Interviewer: The site mixes arginines and a glutamate with exposed valine, proline and tyrosine, so a binder has to cover nonpolar surface while accommodating charges beside it. The target is an HTH gntR-type domain-containing protein from Ktedonobacteria, possibly a single domain of it, and the binder is a 94-residue minibinder.

The target sequence is MEAPLLMLNQASPVPPYEQIRLQIQSLIASGRLVAGDFLPSVRQLGRDLGVAPNTVVRAYSELEQGHWITTVPRRGVMVAAHPPVMMPEERARNLGVAVHELLVKAHQMGASLEEIYQEVERQAGMLQFHARQ

The starting binder is MSEEEEKKMYRDLADELLEQFARAAAALGDGAGSPFTEESRELLRRAIVNEDPEALRGFLDAMQDAPEEVREYIASVLRIESPDLDYADAFDAR

The two are predicted to dock like this:
């Protein structure tokens, strides 16, 4: 994982451990993390995100209880072989929450809707979003 | 960032985990002579702060007499934090 694996929003009412869990679930469900991929260690992710290690432990524990990840002795934590499937309604809801948070921040900056659309197009090009509509 | 700050952070983690484990054990019954003695607590602190597999094995040995549900909970948390150890033999009673 070379791009930022996760990005915590300190202004969000969602606790950090839940943000970590939800973002990892989304990366798995979208295929950005695939079965057999290793996640960062608790220590590495805690340092990368600037959170207490127990925050990462809790997030990983919940992911394992949900069968999204598993531990491999002497190798670490990896994506499960057959992770749960995210239902379309849940995917749509998660996308809506992400867009709402974006729009709130952009509004606070004084950005116009046109500026937001232009930046979305620029970012999508950099992330290689494919036009599959 | 500093070595001292990082050790404190992981010592705090160890203490938080010990509190959670002791609470789970207490909820399942009052075991007189709780396995969370000063000695066993220090083993877990050493295991986590220093990434010491011998100390970790010592802690798990001290937990052998805890109820099965408590042992399973402890293993489930520690294998995530310290995946470099093989937990298969620590609580093998099956």
């Amino acid at each position: 994982m070379e791009a930022p694996l996760l990005m915590l929003n300190q202004a969000s009412p969602v606790p950090p451990y839940e943000q970590i869990r939800l973002q990892i679930q989304s990366l798995i469900a979208s295929g950005r993390l695939v079965a057999g991929d290793f996640l960062p260690s608790v220590r590495q992710l805690g340092r990368d995100l600037g959170v207490a290690p127990n925050t990462v432990v809790r997030a990983y524990s919940e992911l394992e209880q949900g069968h999204w990840i598993t531990t491999v002795p002497r190798r670490g934590v990896m994506v499960a072989a057959h992770p749960p499937v995210m239902m379309p309604e849940e995917r749509a809801r998660n996308l809506g929450v992400a867009v709402h948070e974006l729009l709130v921040k952009a509004h606070q900056m004084g950005a116009s809707l046109e500026e937001i659309y232009q930046e979305v197009e620029r970012q999508a090009g950099m992330l290689q979003f494919h036009a599959r509509q | 960032m500093s070595e001292e700050e990082e050790k404190k952070m992981y010592r705090d983690l160890a203490d938080e985990l010990l509190e959670q484990f002791a609470r789970a054990a207490a909820a399942l019954g009052d075991g007189a002579g709780s396995p969370f003695t000063e000695e066993s607590r220090e083993l877990l602190r050493r295991a986590i702060v220093n990434e010491d597999p011998e100390a970790l094995r010592g802690f798990l040995d001290a937990m052998q007499d805890a109820p099965e549900e408590v042992r399973e909970y402890i293993a489930s948390v520690l294998r995530i934090e310290s995946p470099d150890l093989d937990y298969a033999d620590a609580f093998d009673a099956r």

What kind of evidence is there?

Designer: Every structure and binding outcome here is a computational prediction, not a measurement. Each round edits the current lead, initially the starting binder, and is judged against it.

Interviewer: The opening round makes Y10K and E16L in the binder's first helix. What do those residues do?

Designer: Y10 rests against target R43 and P53, and E16 hydrogen-bonds to target N54. The pair brings a large predicted loss, with no reliable pose. Lysine may be repelled by the arginine, and leucine cannot keep the hydrogen bond, so either could be responsible.

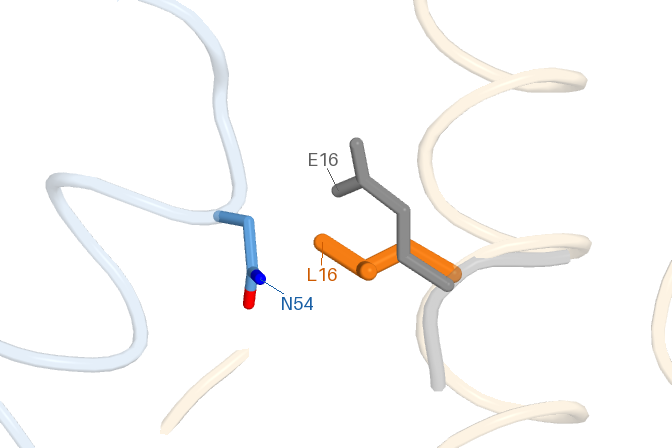
E16L near target N54, with the variant laid onto the earlier pose, the old side chain gray, the new one orange and target residues blue. Each close-up shows one of several predicted models, with close polar atoms joined by dashes; the text counts only contacts that most of the models share.

Interviewer: What about S76Y with I80N, in the binder's fourth helix?

Designer: S76 grazes target E64, while I80 lies against target Y60 and S61. This variant underperforms badly in silico, and its placement is uncertain. A polar amide probably covers the tyrosine less well than isoleucine, though the added bulk at 76 may also matter.

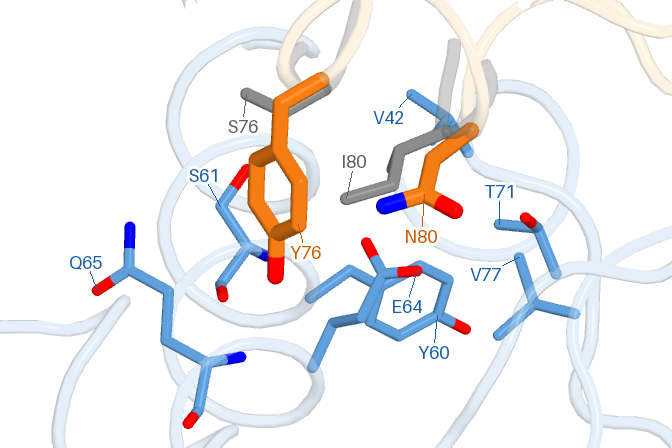
I80N and S76Y laid onto the earlier pose, near target Y60, S61, E64 and Q65.

Interviewer: And E6P with I80V?

Designer: Binder E6 forms a salt bridge with target R47, and I80 again starts against target Y60 and S61. The result is a far poorer predicted binder, without a dependable pose. Proline removes the charge and can disrupt a helix, so I cannot single out the shorter valine.

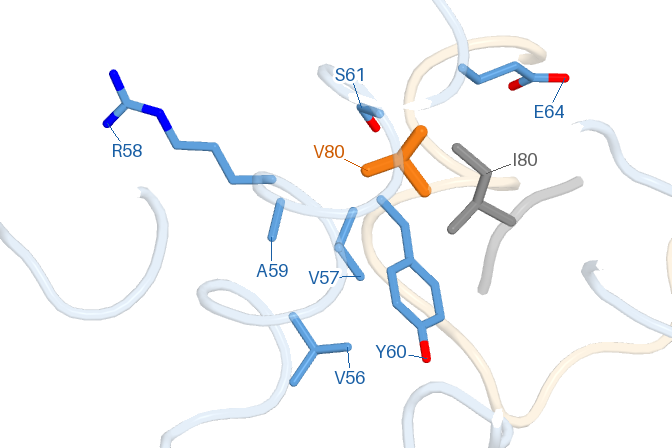
I80V laid onto the earlier pose, near target V57, Y60 and S61.

Interviewer: Suppose the binder takes I48Y and I80A.

Designer: I48, in the second helix, hydrogen-bonds through its backbone to target R43, and I80 covers target Y60 and S61. Together the edits are predicted to be severely damaging. No trustworthy pose emerges, but alanine might leave a gap, and tyrosine might crowd its surroundings.

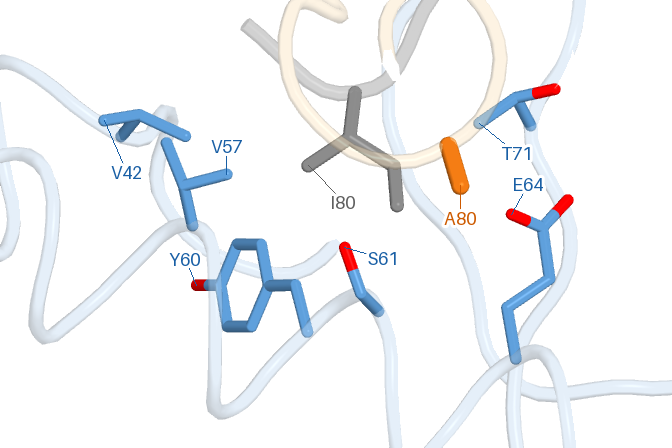
I80A laid onto the earlier pose, near target Y60 and S61.

Interviewer: How do two aromatics fare, R79W and I80Y?

Designer: Binder R79 makes a salt bridge with target E64 and both touches and hydrogen-bonds to target T71, next to I80's contact with target Y60 and S61. The predicted loss is large, and the binder has no well-defined position. Every replacement of I80 has fared badly, suggesting a need for its particular shape, although each comes with another edit.

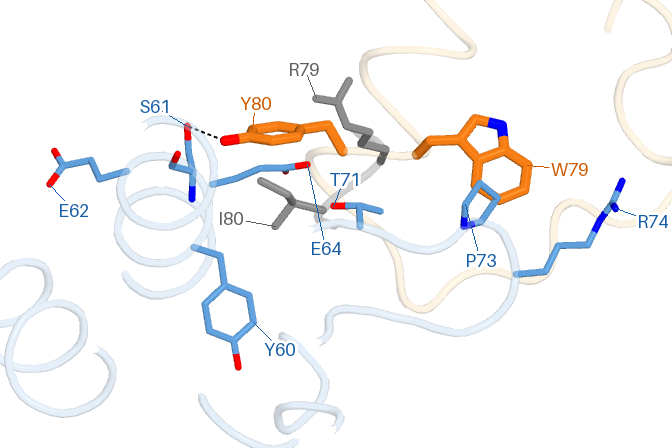
I80Y and R79W near target Y60, S61, E64 and T71.

Interviewer: What happens with Y10K and E81Y?

Designer: Binder Y10 contacts target R43 and P53, while E81, in the fourth helix, pairs with that arginine and touches target V57. The variant falls far short in silico and cannot be placed reliably. Y10K has now appeared in two large losses, which casts suspicion on it without clearing the tyrosine at 81.

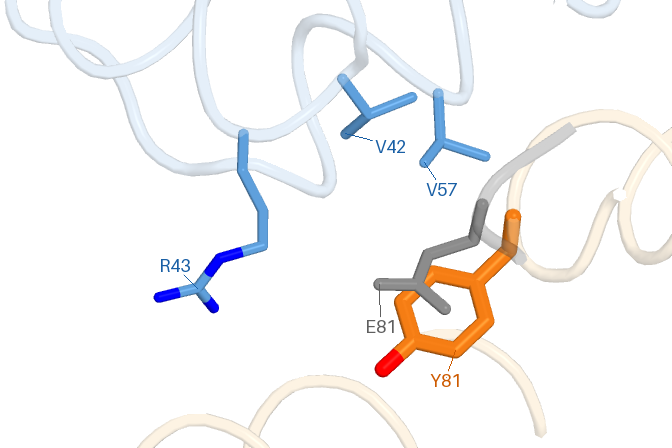
E81Y near target V42, R43 and V57.

Interviewer: Next come E16Y and E51T.

Designer: Binder E16 has its hydrogen bond to target N54, and E51, in a loop, lies along target R43 in a salt bridge. This is a poorer predicted binder. Y16 leans on the asparagine without the hydrogen bond, and T51 scarcely reaches the arginine. Losing either polar interaction could explain it.

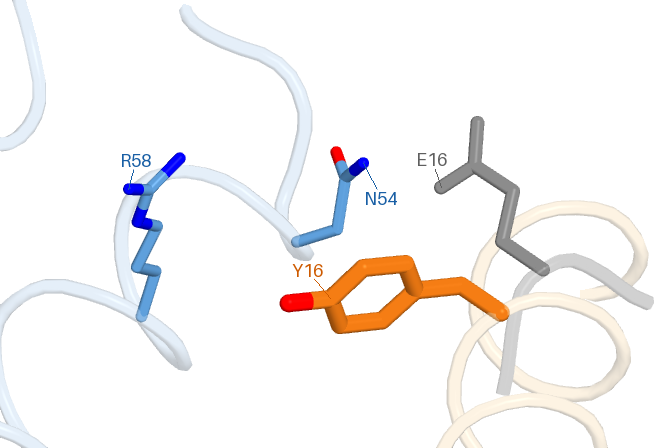
E16Y near target N54 and R58.

Interviewer: What do V77A and R79K do?

Designer: Binder V77 only brushes target V57, whereas R79 engages target E64 and T71. The pair underperforms in silico. A77 has no lasting target contact, and K79 touches the threonine but loses the salt bridge and hydrogen bond. Lysine may give up those interactions without compensation, or the smaller alanine may carry the cost.

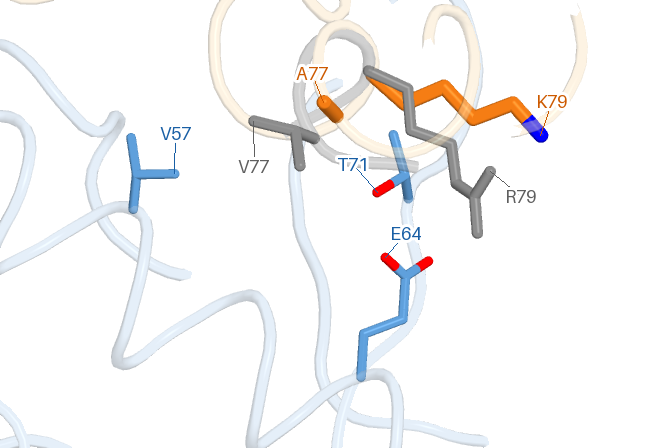
R79K and V77A near target V57, E64 and T71.

Interviewer: And I48V with E81Q?

Designer: Binder I48 supplies the backbone hydrogen bond to target R43, and E81 contacts target R43 and V57. They give a predicted loss, with the pose left in doubt. Glutamine drops the charge while adding no nonpolar surface, which is a possible cause.

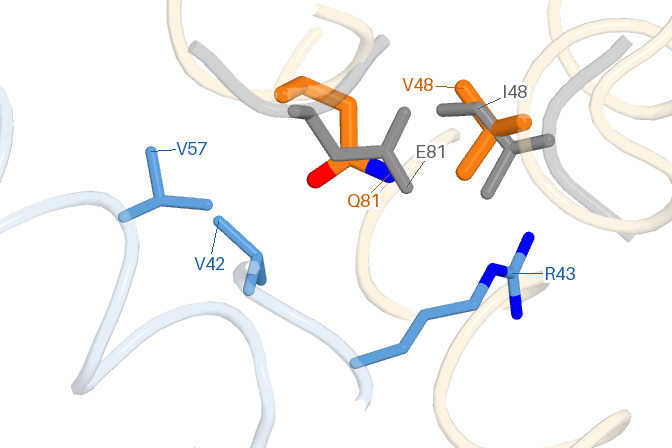
E81Q and I48V near target V42, R43 and V57.

Interviewer: How about S76R with E81I?

Designer: Binder S76 is at the fringe of target E64, and E81 has its salt bridge to target R43 beside target V57. This variant outperforms the starting binder in silico and becomes the current lead. I81 gives up the salt bridge but stays against the valine, while R76 lightly touches target E64 and Q65. A branched hydrocarbon may suit that valine better than glutamine or bulky tyrosine, and arginine may suit the acidic edge. The credit cannot be divided.

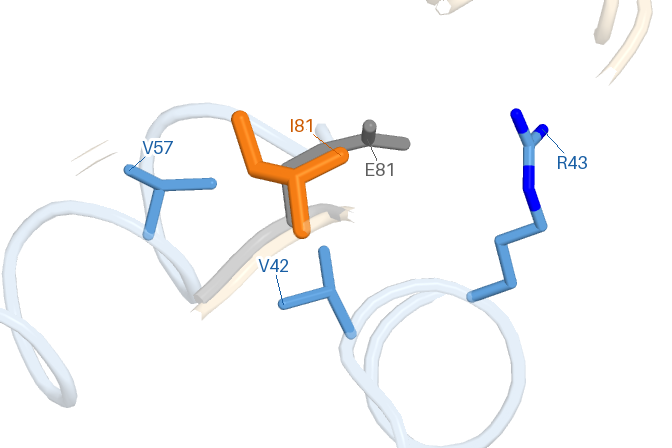
E81I near target V42, R43 and V57.

Interviewer: From there, what do Y73D and R79Q change?

Designer: Binder Y73, in the fourth helix, has no persistent target contact, while R79 pairs with target E64 and touches target T71. The edits are predicted to be advantageous, and both join the current lead. D73 also stays off the target. Q79 loses the salt bridge but lies against target T71 and P73. A neutral side chain reaching the proline, which lysine did not, may fit better, though D73 could help indirectly.

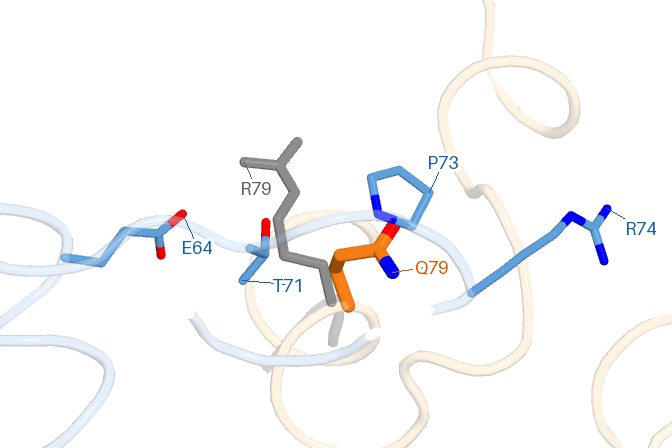
R79Q near target E64, T71, P73 and R74.

Interviewer: What is the effect of I48V with D86N?

Designer: Binder I48 makes its backbone bond to target R43, and D86, in a loop, rests on target P73. The edits are predicted to be tolerated, with no real change, and neither is kept. Both contacts survive, plausibly because neither depends on the altered atoms. Binder E6 gains a salt bridge to target R43, and Y10 a hydrogen bond to its backbone, without evident benefit. This also points toward E81Q in the earlier loss with I48V, although the background differs.

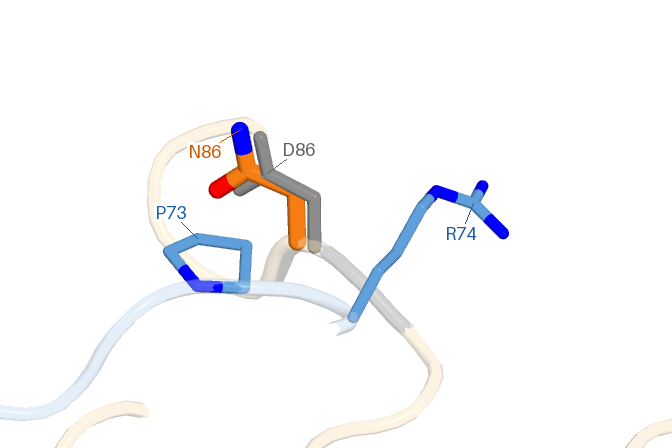
D86N near target P73 and R74.

Interviewer: Then there are M1P and L85Y, both outside the binder's helices.

Designer: M1 makes no regular contact with the target, and L85 skims target P73 and R74. The variant is a better predicted binder and takes over as the current lead. P1 remains out of contact, and Y85 only skims the same residues, so the contacts do not explain the gain.

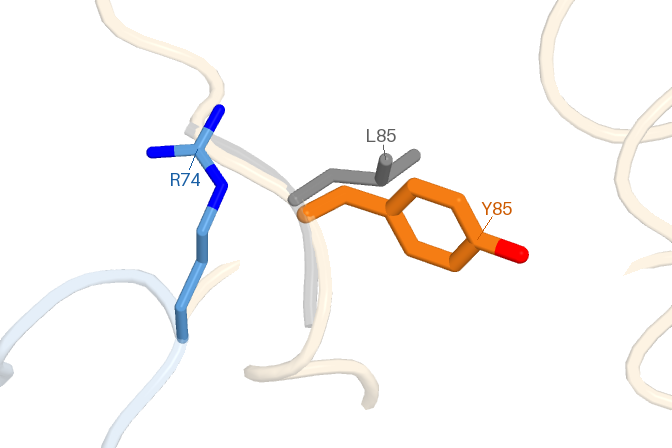
L85Y near target R74.

Interviewer: What about V77D with Q79R?

Designer: Binder V77 now has no consistent target contact, and Q79 sits against target T71 and P73. A predicted loss follows, so the current lead stands. D77 stays off the target. R79 regains the salt bridge to target E64 and the hydrogen bond to target T71, but loses the proline, and binder L13 loses target V57. Those nonpolar contacts may be worth more than the recovered bonds.

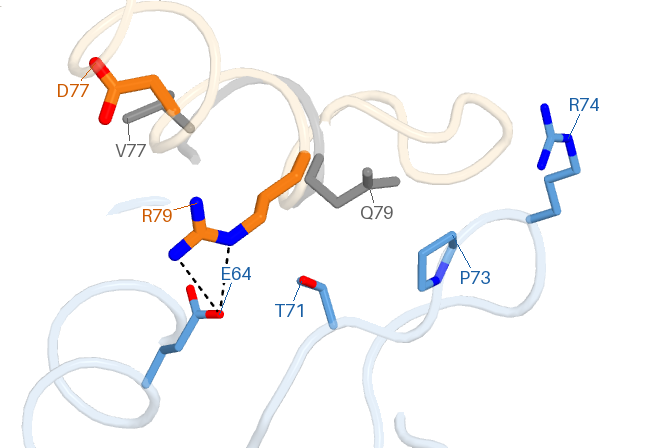
Q79R and V77D near target E64, T71, P73 and R74.

Interviewer: And V77D paired with D84N?

Designer: Binder V77 sits clear of the target, and D84, in a loop, just reaches target R74. The variant performs about the same in silico and is not carried forward. D77 grazes target S61, and N84 keeps the faint arginine contact. Both positions seem peripheral, which makes Q79R the likelier cause of the previous loss.

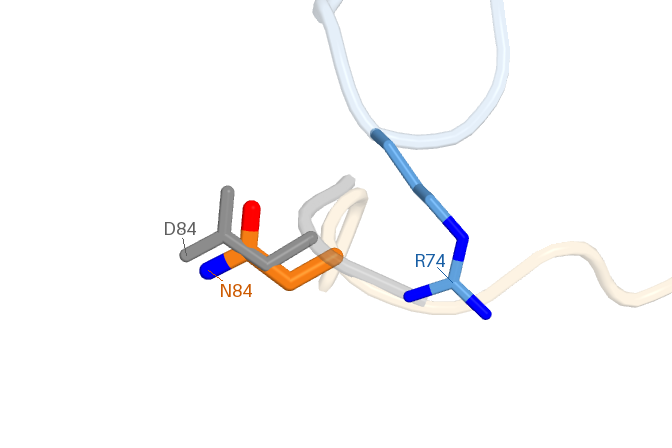
D84N near target R74.

Interviewer: What happens with M9F and Y10V in the first helix?

Designer: Both M9 and Y10 lie against target P53, and Y10 also meets target R43. The pair is predicted to be highly damaging. F9 spreads over target R43, G46 and P53, while V10 retains only the arginine. Binder L13 loses target N54 and V57, and I81 moves from target V57 to V42. The reshaped helix face apparently shifts the binder, and as with lysine, the missing ring at 10 may contribute.

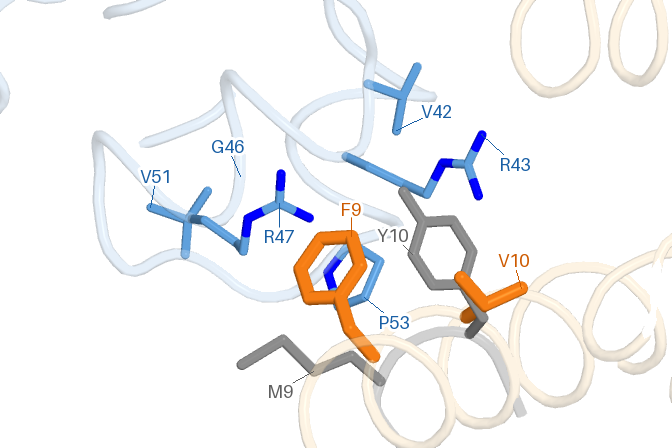
M9F and Y10V near target R43, G46 and P53, with the old binder laid onto the new pose.

Interviewer: Which design is best overall?

Designer: It is the current lead, carrying M1P, Y73D, S76R, R79Q, E81I and L85Y. It is a far better predicted binder than the start, with a confidently modelled interface in which R76 forms a salt bridge to target E64.

Its sequence is PSEEEEKKMYRDLADELLEQFARAAAALGDGAGSPFTEESRELLRRAIVNEDPEALRGFLDAMQDAPEEVREDIARVLQIISPDYDYADAFDAR

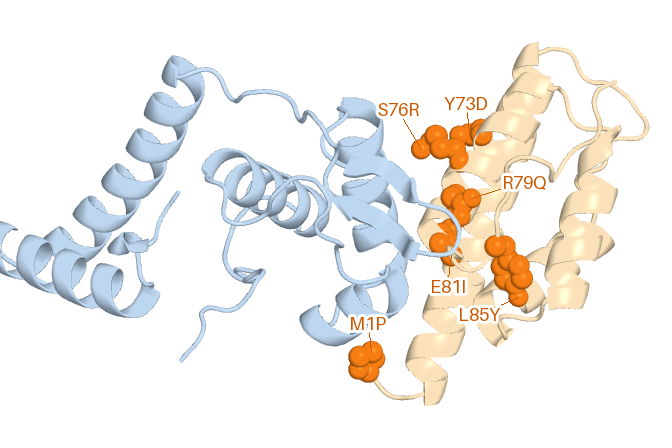
The final complex, with the target pale blue, the binder pale orange and side chains that differ from the start as orange spheres.

Interviewer: So what does this target want from a binder?

Designer: The predictions favor a well-fitted nonpolar center. Binder M9, Y10 and L13 cover target P53, L13 and I81 meet target V57, and I80 fits against target Y60 and S61. Around that center, they favor glutamates at binder 6, 16 and 51 for target R47, N54 and R43, arginine at 76 for target E64, and neutral glutamine at 79 for target T71 and P73. Backbone hydrogen bonds join binder I48 to target R43 and binder P83 to target R74.

They argue against replacing binder Y10 or I80, putting proline at 6, stripping the polar contacts at 16 and 51, or placing a positive charge at 79, though all of this comes from paired edits. A salt bridge is not automatically worth keeping, since the predictions favor designs that give up those at 79 and 81 while keeping close contact with the target's nonpolar surface.